The binder covered a patch of a bacterial GIY-YIG domain-containing protein where strands and a helix present aromatic side chains, bordered by arginines. All structures and binding outcomes described here were computed, and none was measured.

Target sequence: MKERTKRSGRFFVYIIECKDGTYYTGYTNNLKTRLIRHNKGFASKYTRPKLPVRLVWKKGFLYFRSAFMMERRIKKLTRKQKEELVRGKRLDKVLTDARK

Starting minibinder, 85 residues: QEVEEEEGDREFTFEQARSILRRVIALLKKEGQSEELIGKIESMLEALTEDDDQDDVLLNAFQSVGAQTDGKLSDDLAEILKEEQ

This is the structural model for those sequences.
């Protein structure tokens, strides 16, 4: 019997705060590398004029499809709802409330 | 000592990844996207091997498309993933 490697997630959905205070939602398989690319101006033309950025929220997923689909849902949240995530409200609760 | 096995955790096979990348390329061409973006995805497809982490390659391709198209093709990309079961 093979001992399993613990997996906290290989894929992430994240929110960064730009210099101007706006949020940007994305996904990646390597948060550290992606943040470096954002701050070097190589990740997104939306964040490039608003550097530096900082990570304010993240969630790990085991599967790419899950991260991709969740990023699409989080991107549609209002600023207030994203702030709830940043303050620590559970993702499932924020998503449930958003459907109202 | 036991050796870790990660092959059973992959979501997509090599053949599925190739099919998805071909469909992404077709979508980009249909939507008149830049030759630079199309070429990038074409290079990923050309470089893909059975030994690659198919899920990582697909994430990188989708991330590149999303970043360059401002998410405008998100629904089309979701349909491509849905068609590959």
């Amino acid at each position: 019997m093979k001992e399993r490697t613990k997996r906290s997630g290989r894929f992430f959905v994240y929110i960064i705060e730009c210099k101007d205070g706006t949020y940007y939602t994305g996904y990646t398989n390597n948060l550290k590398t992606r943040l470096i690319r954002h701050n070097k101006g190589f990740a997104s033309k939306y964040t490039r004029p608003k550097l530096p950025v900082r990570l304010v929220w993240k969630k790990g997923f085991l599967y790419f499809r899950s991260a991709f689909m969740m990023e699409r849902r989080i991107k549609k949240l209002t600023r207030k709802q994203k702030e709830e995530l940043v303050r620590g409200k559970r993702l499932d609760k924020v998503l449930t409330d958003a459907r109202k | 000592q036991e050796v870790e096995e990660e092959e059973g955790d992959r979501e997509f096979t090599f053949e599925q990844a190739r099919s998805i990348l071909r469909r992404v390329i077709a979508l980009l061409k249909k939507e008149g996207q830049s030759e630079e973006l199309i070429g990038k995805i074409e290079s990923m497809l050309e470089a893909l091997t059975e030994d690659d982490d198919q899920d990582d390659v697909l994430l990188n391709a989708f991330q590149s498309v999303g970043a360059q198209t401002d998410g405008k093709l998100s629904d089309d990309l979701a349909e491509i993933l849905k068609e590959e079961q």

Each mutant was made from the best design so far, called the parent, and compared with it. The first carried E5N, in the binder's N-terminal loop, where E5 lay against target K2 and formed a salt bridge with it. E5N was expected to leave the complex about as stable as before. The asparagine found no lasting partner, suggesting that the bridge had been worth little. The starting design remained the parent.

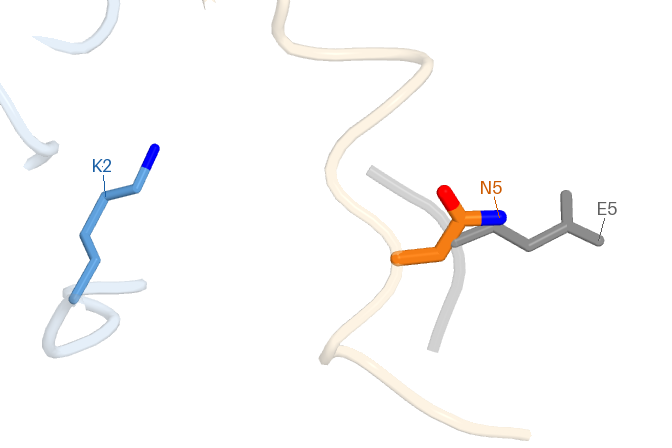
E5N beside target K2, with the old side chain gray, the new one orange and target residues blue. Here and below, any dashes link polar atoms that lie close in one sampled model; the description keeps to bonds found in a majority of the models.

Q63F altered the binder's third helix, where glutamine hydrogen-bonded to target R34 and the backbone of target Y27. The change seemed to hurt predicted binding. Phenylalanine rested against Y27 and kept a main-chain bond to it, but its ring cannot supply the amide's hydrogen bonds, which probably explained the loss.

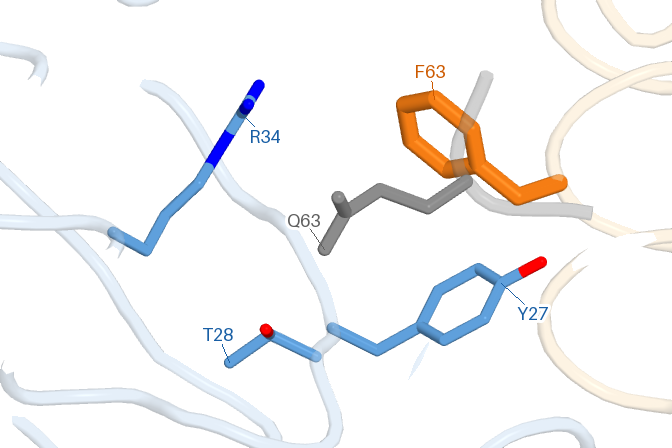
Q63F with target Y27, T28 and R34.

L77F enlarged a leucine in the binder's fourth helix that sat against target F68. After this edit, the predicted affinity was far lower. The binder could no longer be placed reliably on the target, so there were no new contacts to read. A rigid ring may have been too bulky for the space leucine filled.

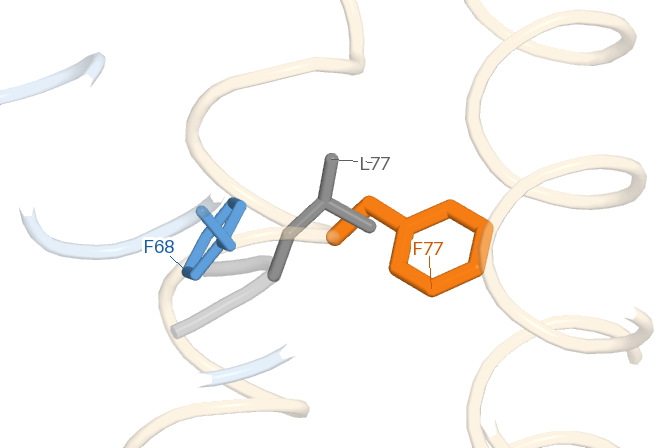
L77F with target F68.

D53P replaced a binder loop aspartate that paired with target R10. The complex was expected to be about as strong as the parent's. Proline made no persistent contact, so this salt bridge appeared dispensable, as charge pairs exposed to water often are.

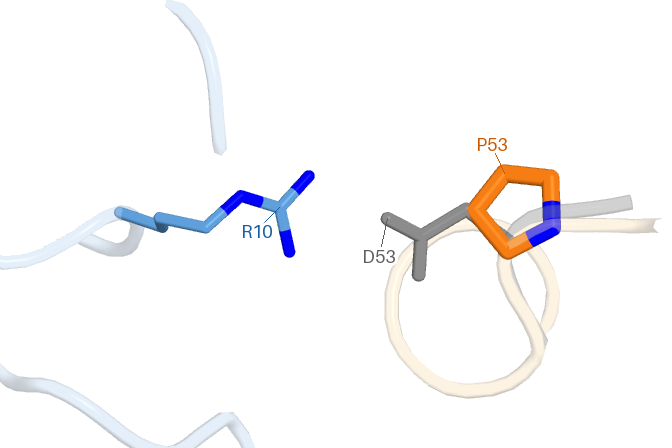
D53P with target R10.

T13S removed a methyl group from a binder loop residue with no regular target contact. The change seemed to do nothing to modelled binding. Serine likewise stayed out of the interface.

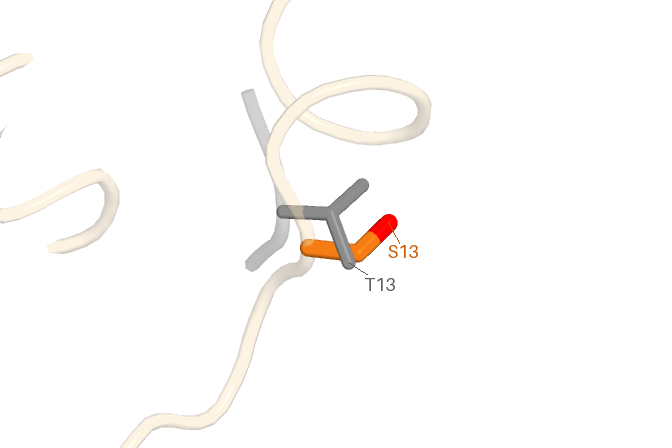
T13S, with no target residue near enough to draw.

E84K reversed a charge in the binder's fourth helix, where glutamate only grazed target R65. Afterward, the computed affinity was about the same. Lysine held no contact, and the position was probably too peripheral for its charge to matter.

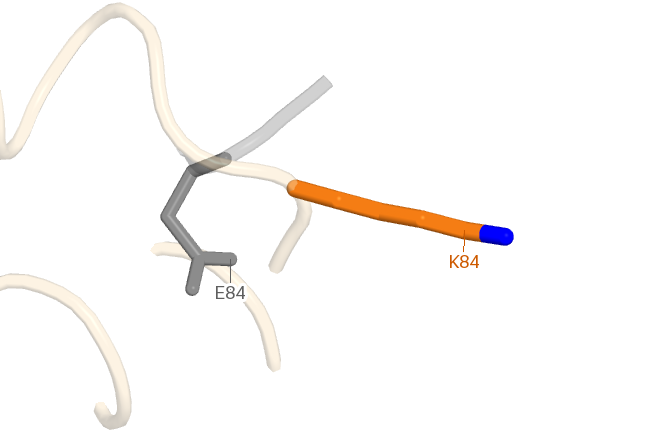
E84K, with the old binder laid onto the new pose and no target residue close enough to show.

E2A trimmed a glutamate near the binder's N terminus that had no stable target partner. It was expected to leave binding essentially unchanged. Alanine had no partner either, and although binder Q85 settled against target R65, this brought no evident benefit.

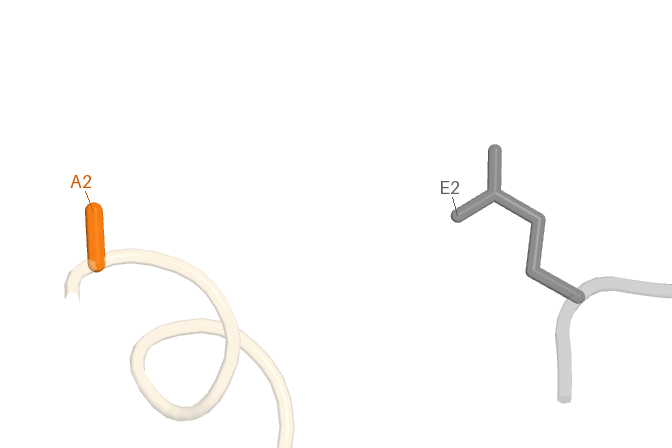
E2A, with the old binder overlaid on the new pose and no target residue in drawing range.

S74M replaced a serine in the binder's fourth helix that hydrogen-bonded to target R72. The change seemed to weaken the modelled complex. Methionine leaned on target F68 instead, and binder Q85 again met target R65. The added nonpolar contact apparently did not make up for losing a small, hydrogen-bonding side chain.

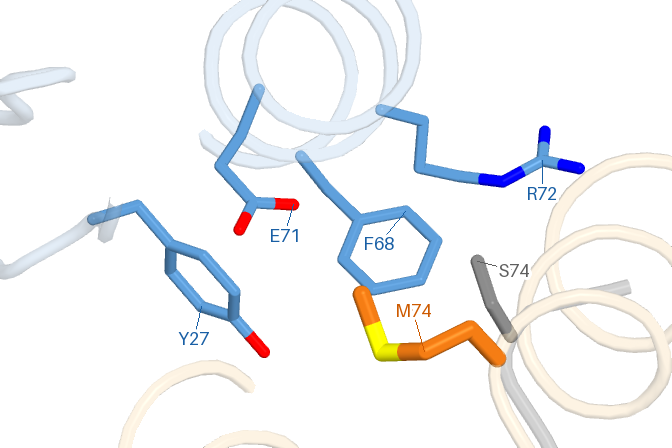
S74M with target Y27, F68, E71 and R72.

E4A shortened a binder loop glutamate that had no consistent hold on the target. After E4A, the predicted affinity was much the same. Alanine also stayed free, leaving no contact gained or lost.

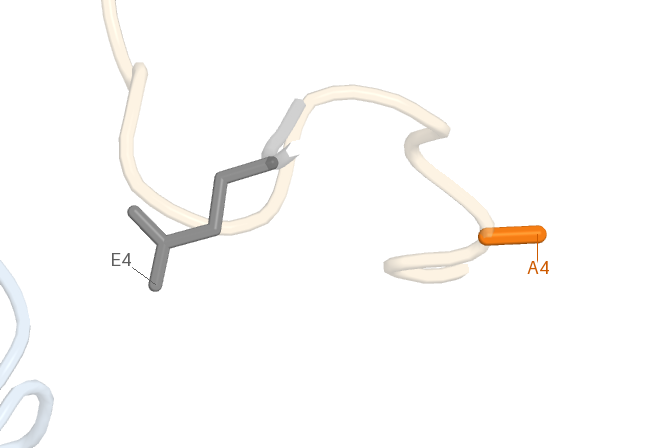
E4A, with the old binder superposed on the new pose and no target residue near enough to draw.

D9E lengthened a binder loop aspartate that brushed target R7 and Y63. The edit was expected to make little difference to the complex. Glutamate lay more fully against R7, and binder Q85 reached target R65, but such contacts with flexible arginines may have offered little.

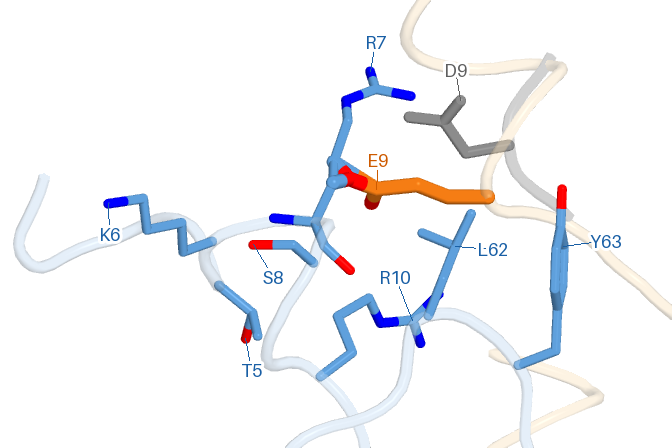
D9E among target residues including R7, R10 and Y63.

L77W put tryptophan in place of the binder leucine touching target F68. The change seemed to hurt predicted binding severely. As with phenylalanine, no trustworthy bound arrangement emerged. Both rings are hydrophobic, so the two results pointed to size and shape as the constraint.

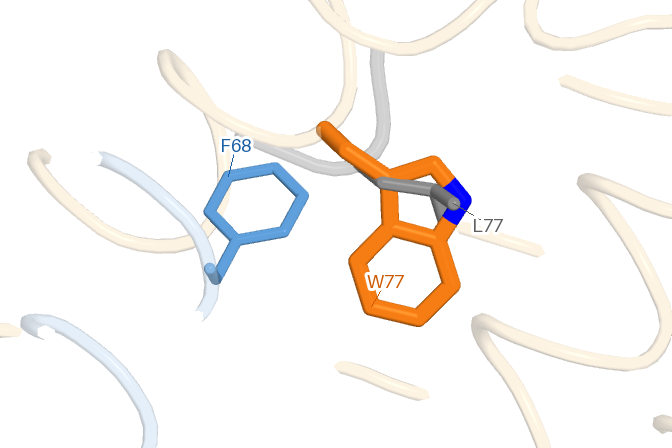
L77W with target F68.

E84L made the binder glutamate at the fringe of target R65 hydrophobic. After E84L, the modelled affinity was about level with the parent's. Leucine found nothing to rest on, and binder F12 lost its contact with R65 at no apparent cost. Position 84 thus seemed indifferent to acidic, basic or nonpolar chemistry.

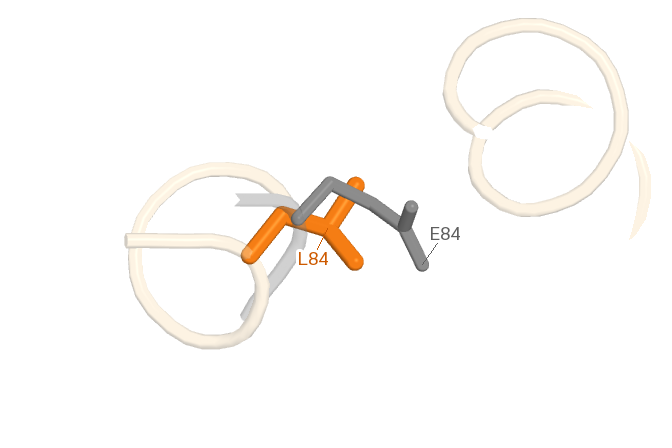
E84L, with no target residue close enough to show.

D56A removed a carboxylate in the binder's third helix that formed a salt bridge with target R10 and a hydrogen bond with target N29. The complex was expected to hold about as well as before. Alanine only skimmed target F11 and N29. Perhaps the aspartate's bonds had merely repaid the cost of drawing its charge away from water.

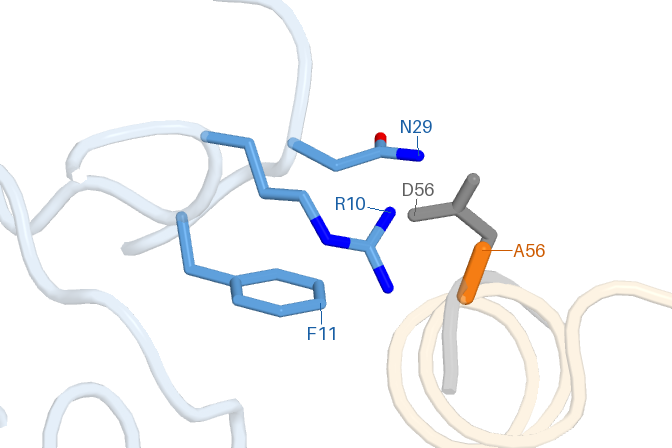
D56A with target R10, F11 and N29.

Q63A cut back the binder glutamine that bonded to target R34 and the target Y27 backbone. In the prediction, the change seemed to hurt. Alanine touched Y27 and binder Q85 picked up target R65, but the hydrogen bonds at position 63 were gone. With both a large and a small nonpolar replacement faring worse, the missing amide was the likeliest cause.

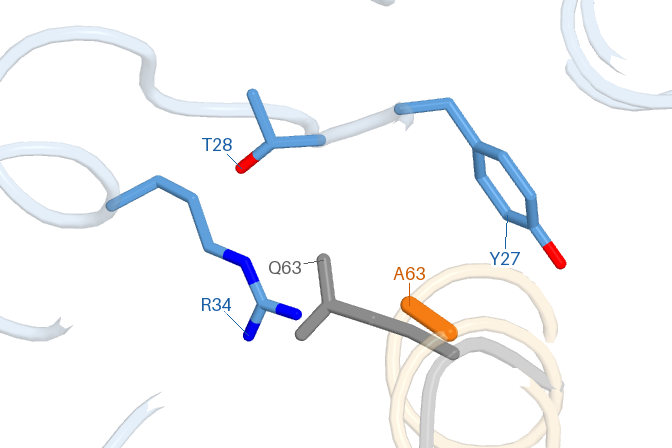
Q63A with target Y27, T28 and R34.

L59H, still made on the starting design, changed a leucine in the binder's third helix that nestled among target F11, Y27, T28, N29 and F64. After L59H, the predicted affinity was higher, and this mutant became the parent. Histidine kept those neighbours and added a hydrogen bond to the N29 backbone. Its compact, polar ring plausibly suited a site that combines aromatic walls with an available backbone group. The binder also shifted, and its D70 formed a salt bridge with target K45, so the gain may not have been purely local.

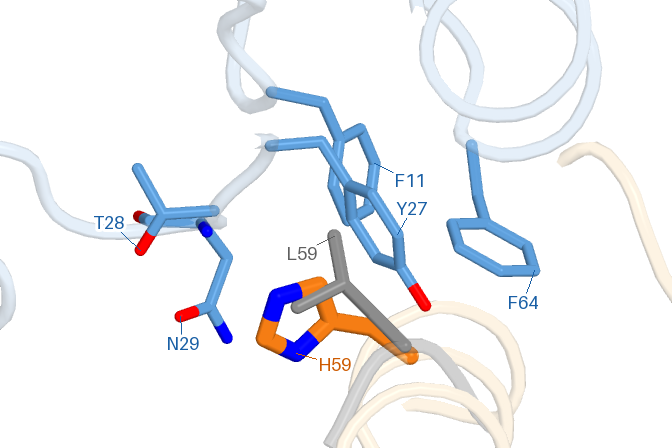
L59H with target F11, Y27, T28, N29 and F64.

E5N was then made on the L59H parent, in which binder E5 had no lasting target contact. The edit was expected to strengthen the complex, and L59H+E5N became the parent. Asparagine lay against target L62, Y63 and S66, hydrogen-bonding to S66 and the L62 backbone, while binder E4 came to rest on target F61. The same edit had been neutral in the starting design. Probably the shift that accompanied L59H brought the loop within reach of a site suited to a short, neutral amide.

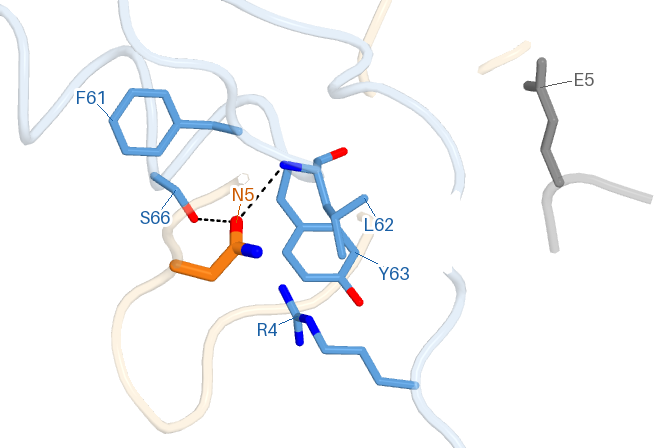
E5N with target R4, F61, L62, Y63 and S66, the old binder laid onto the new pose.

H59Y exchanged the binder histidine, which bonded to the target N29 backbone amid target F11, Y27, T28 and F64, for a larger ring. The change seemed to hurt computed binding, and the parent was kept. Tyrosine had the same neighbours but hydrogen-bonded to T28 instead. The binder moved, losing the contact of its E4 with target K59, that of its N5 with target Y63, and the salt bridge from its D9 to target R65. The longer side chain may have fitted only by pushing the binder out of register.

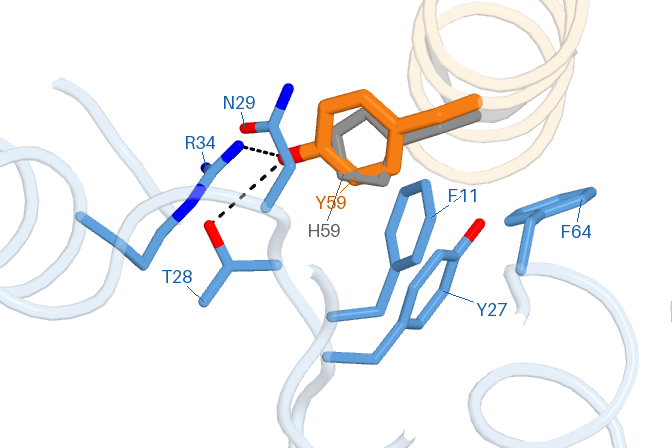
H59Y with target F11, Y27, T28, N29, R34 and F64.

The best design overall was L59H+E5N, predicted to bind far better than the starting design, with a confidently modelled interface.

Final sequence: QEVENEEGDREFTFEQARSILRRVIALLKKEGQSEELIGKIESMLEALTEDDDQDDVLHNAFQSVGAQTDGKLSDDLAEILKEEQ

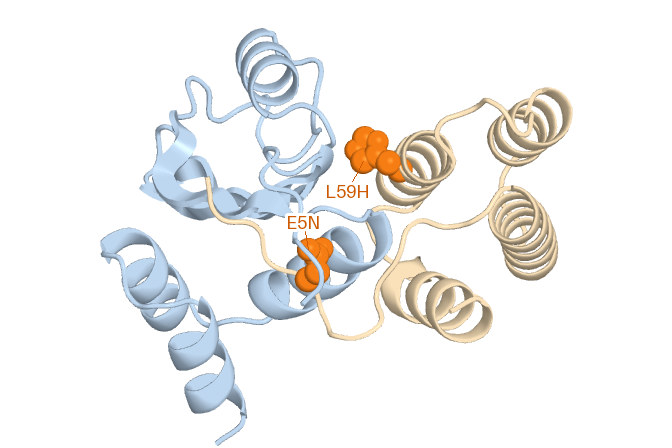
The whole final complex, with the target pale blue, the binder pale orange and the side chains changed by L59H+E5N as orange spheres.

The predictions favored a binder that covered target F64, F68 and M69 with hydrophobic side chains, here L58, F62, L77, A78 and L81. Of these only L77 was varied, and leucine was strongly preferred to either aromatic replacement. Around this core, they favored well-placed hydrogen bonds, often to the target's backbone: histidine at binder position 59 for target N29, glutamine at 63 for target Y27, serine at 74 for target R72 and, once H59 was present, asparagine at 5 for target L62 and S66.

The changes to avoid in the binder were bulky rings at 77, tyrosine at 59, and nonpolar replacements at 63 or 74. Binder positions 2, 4, 9, 13, 53, 56 and 84 tolerated the edits tried, even when a salt bridge was lost. That tolerance was seen only in the starting design, however. Binder E4 and D9 formed salt bridges in the final complex, and E5N showed that a neutral edit can be worth trying again after the binder has shifted.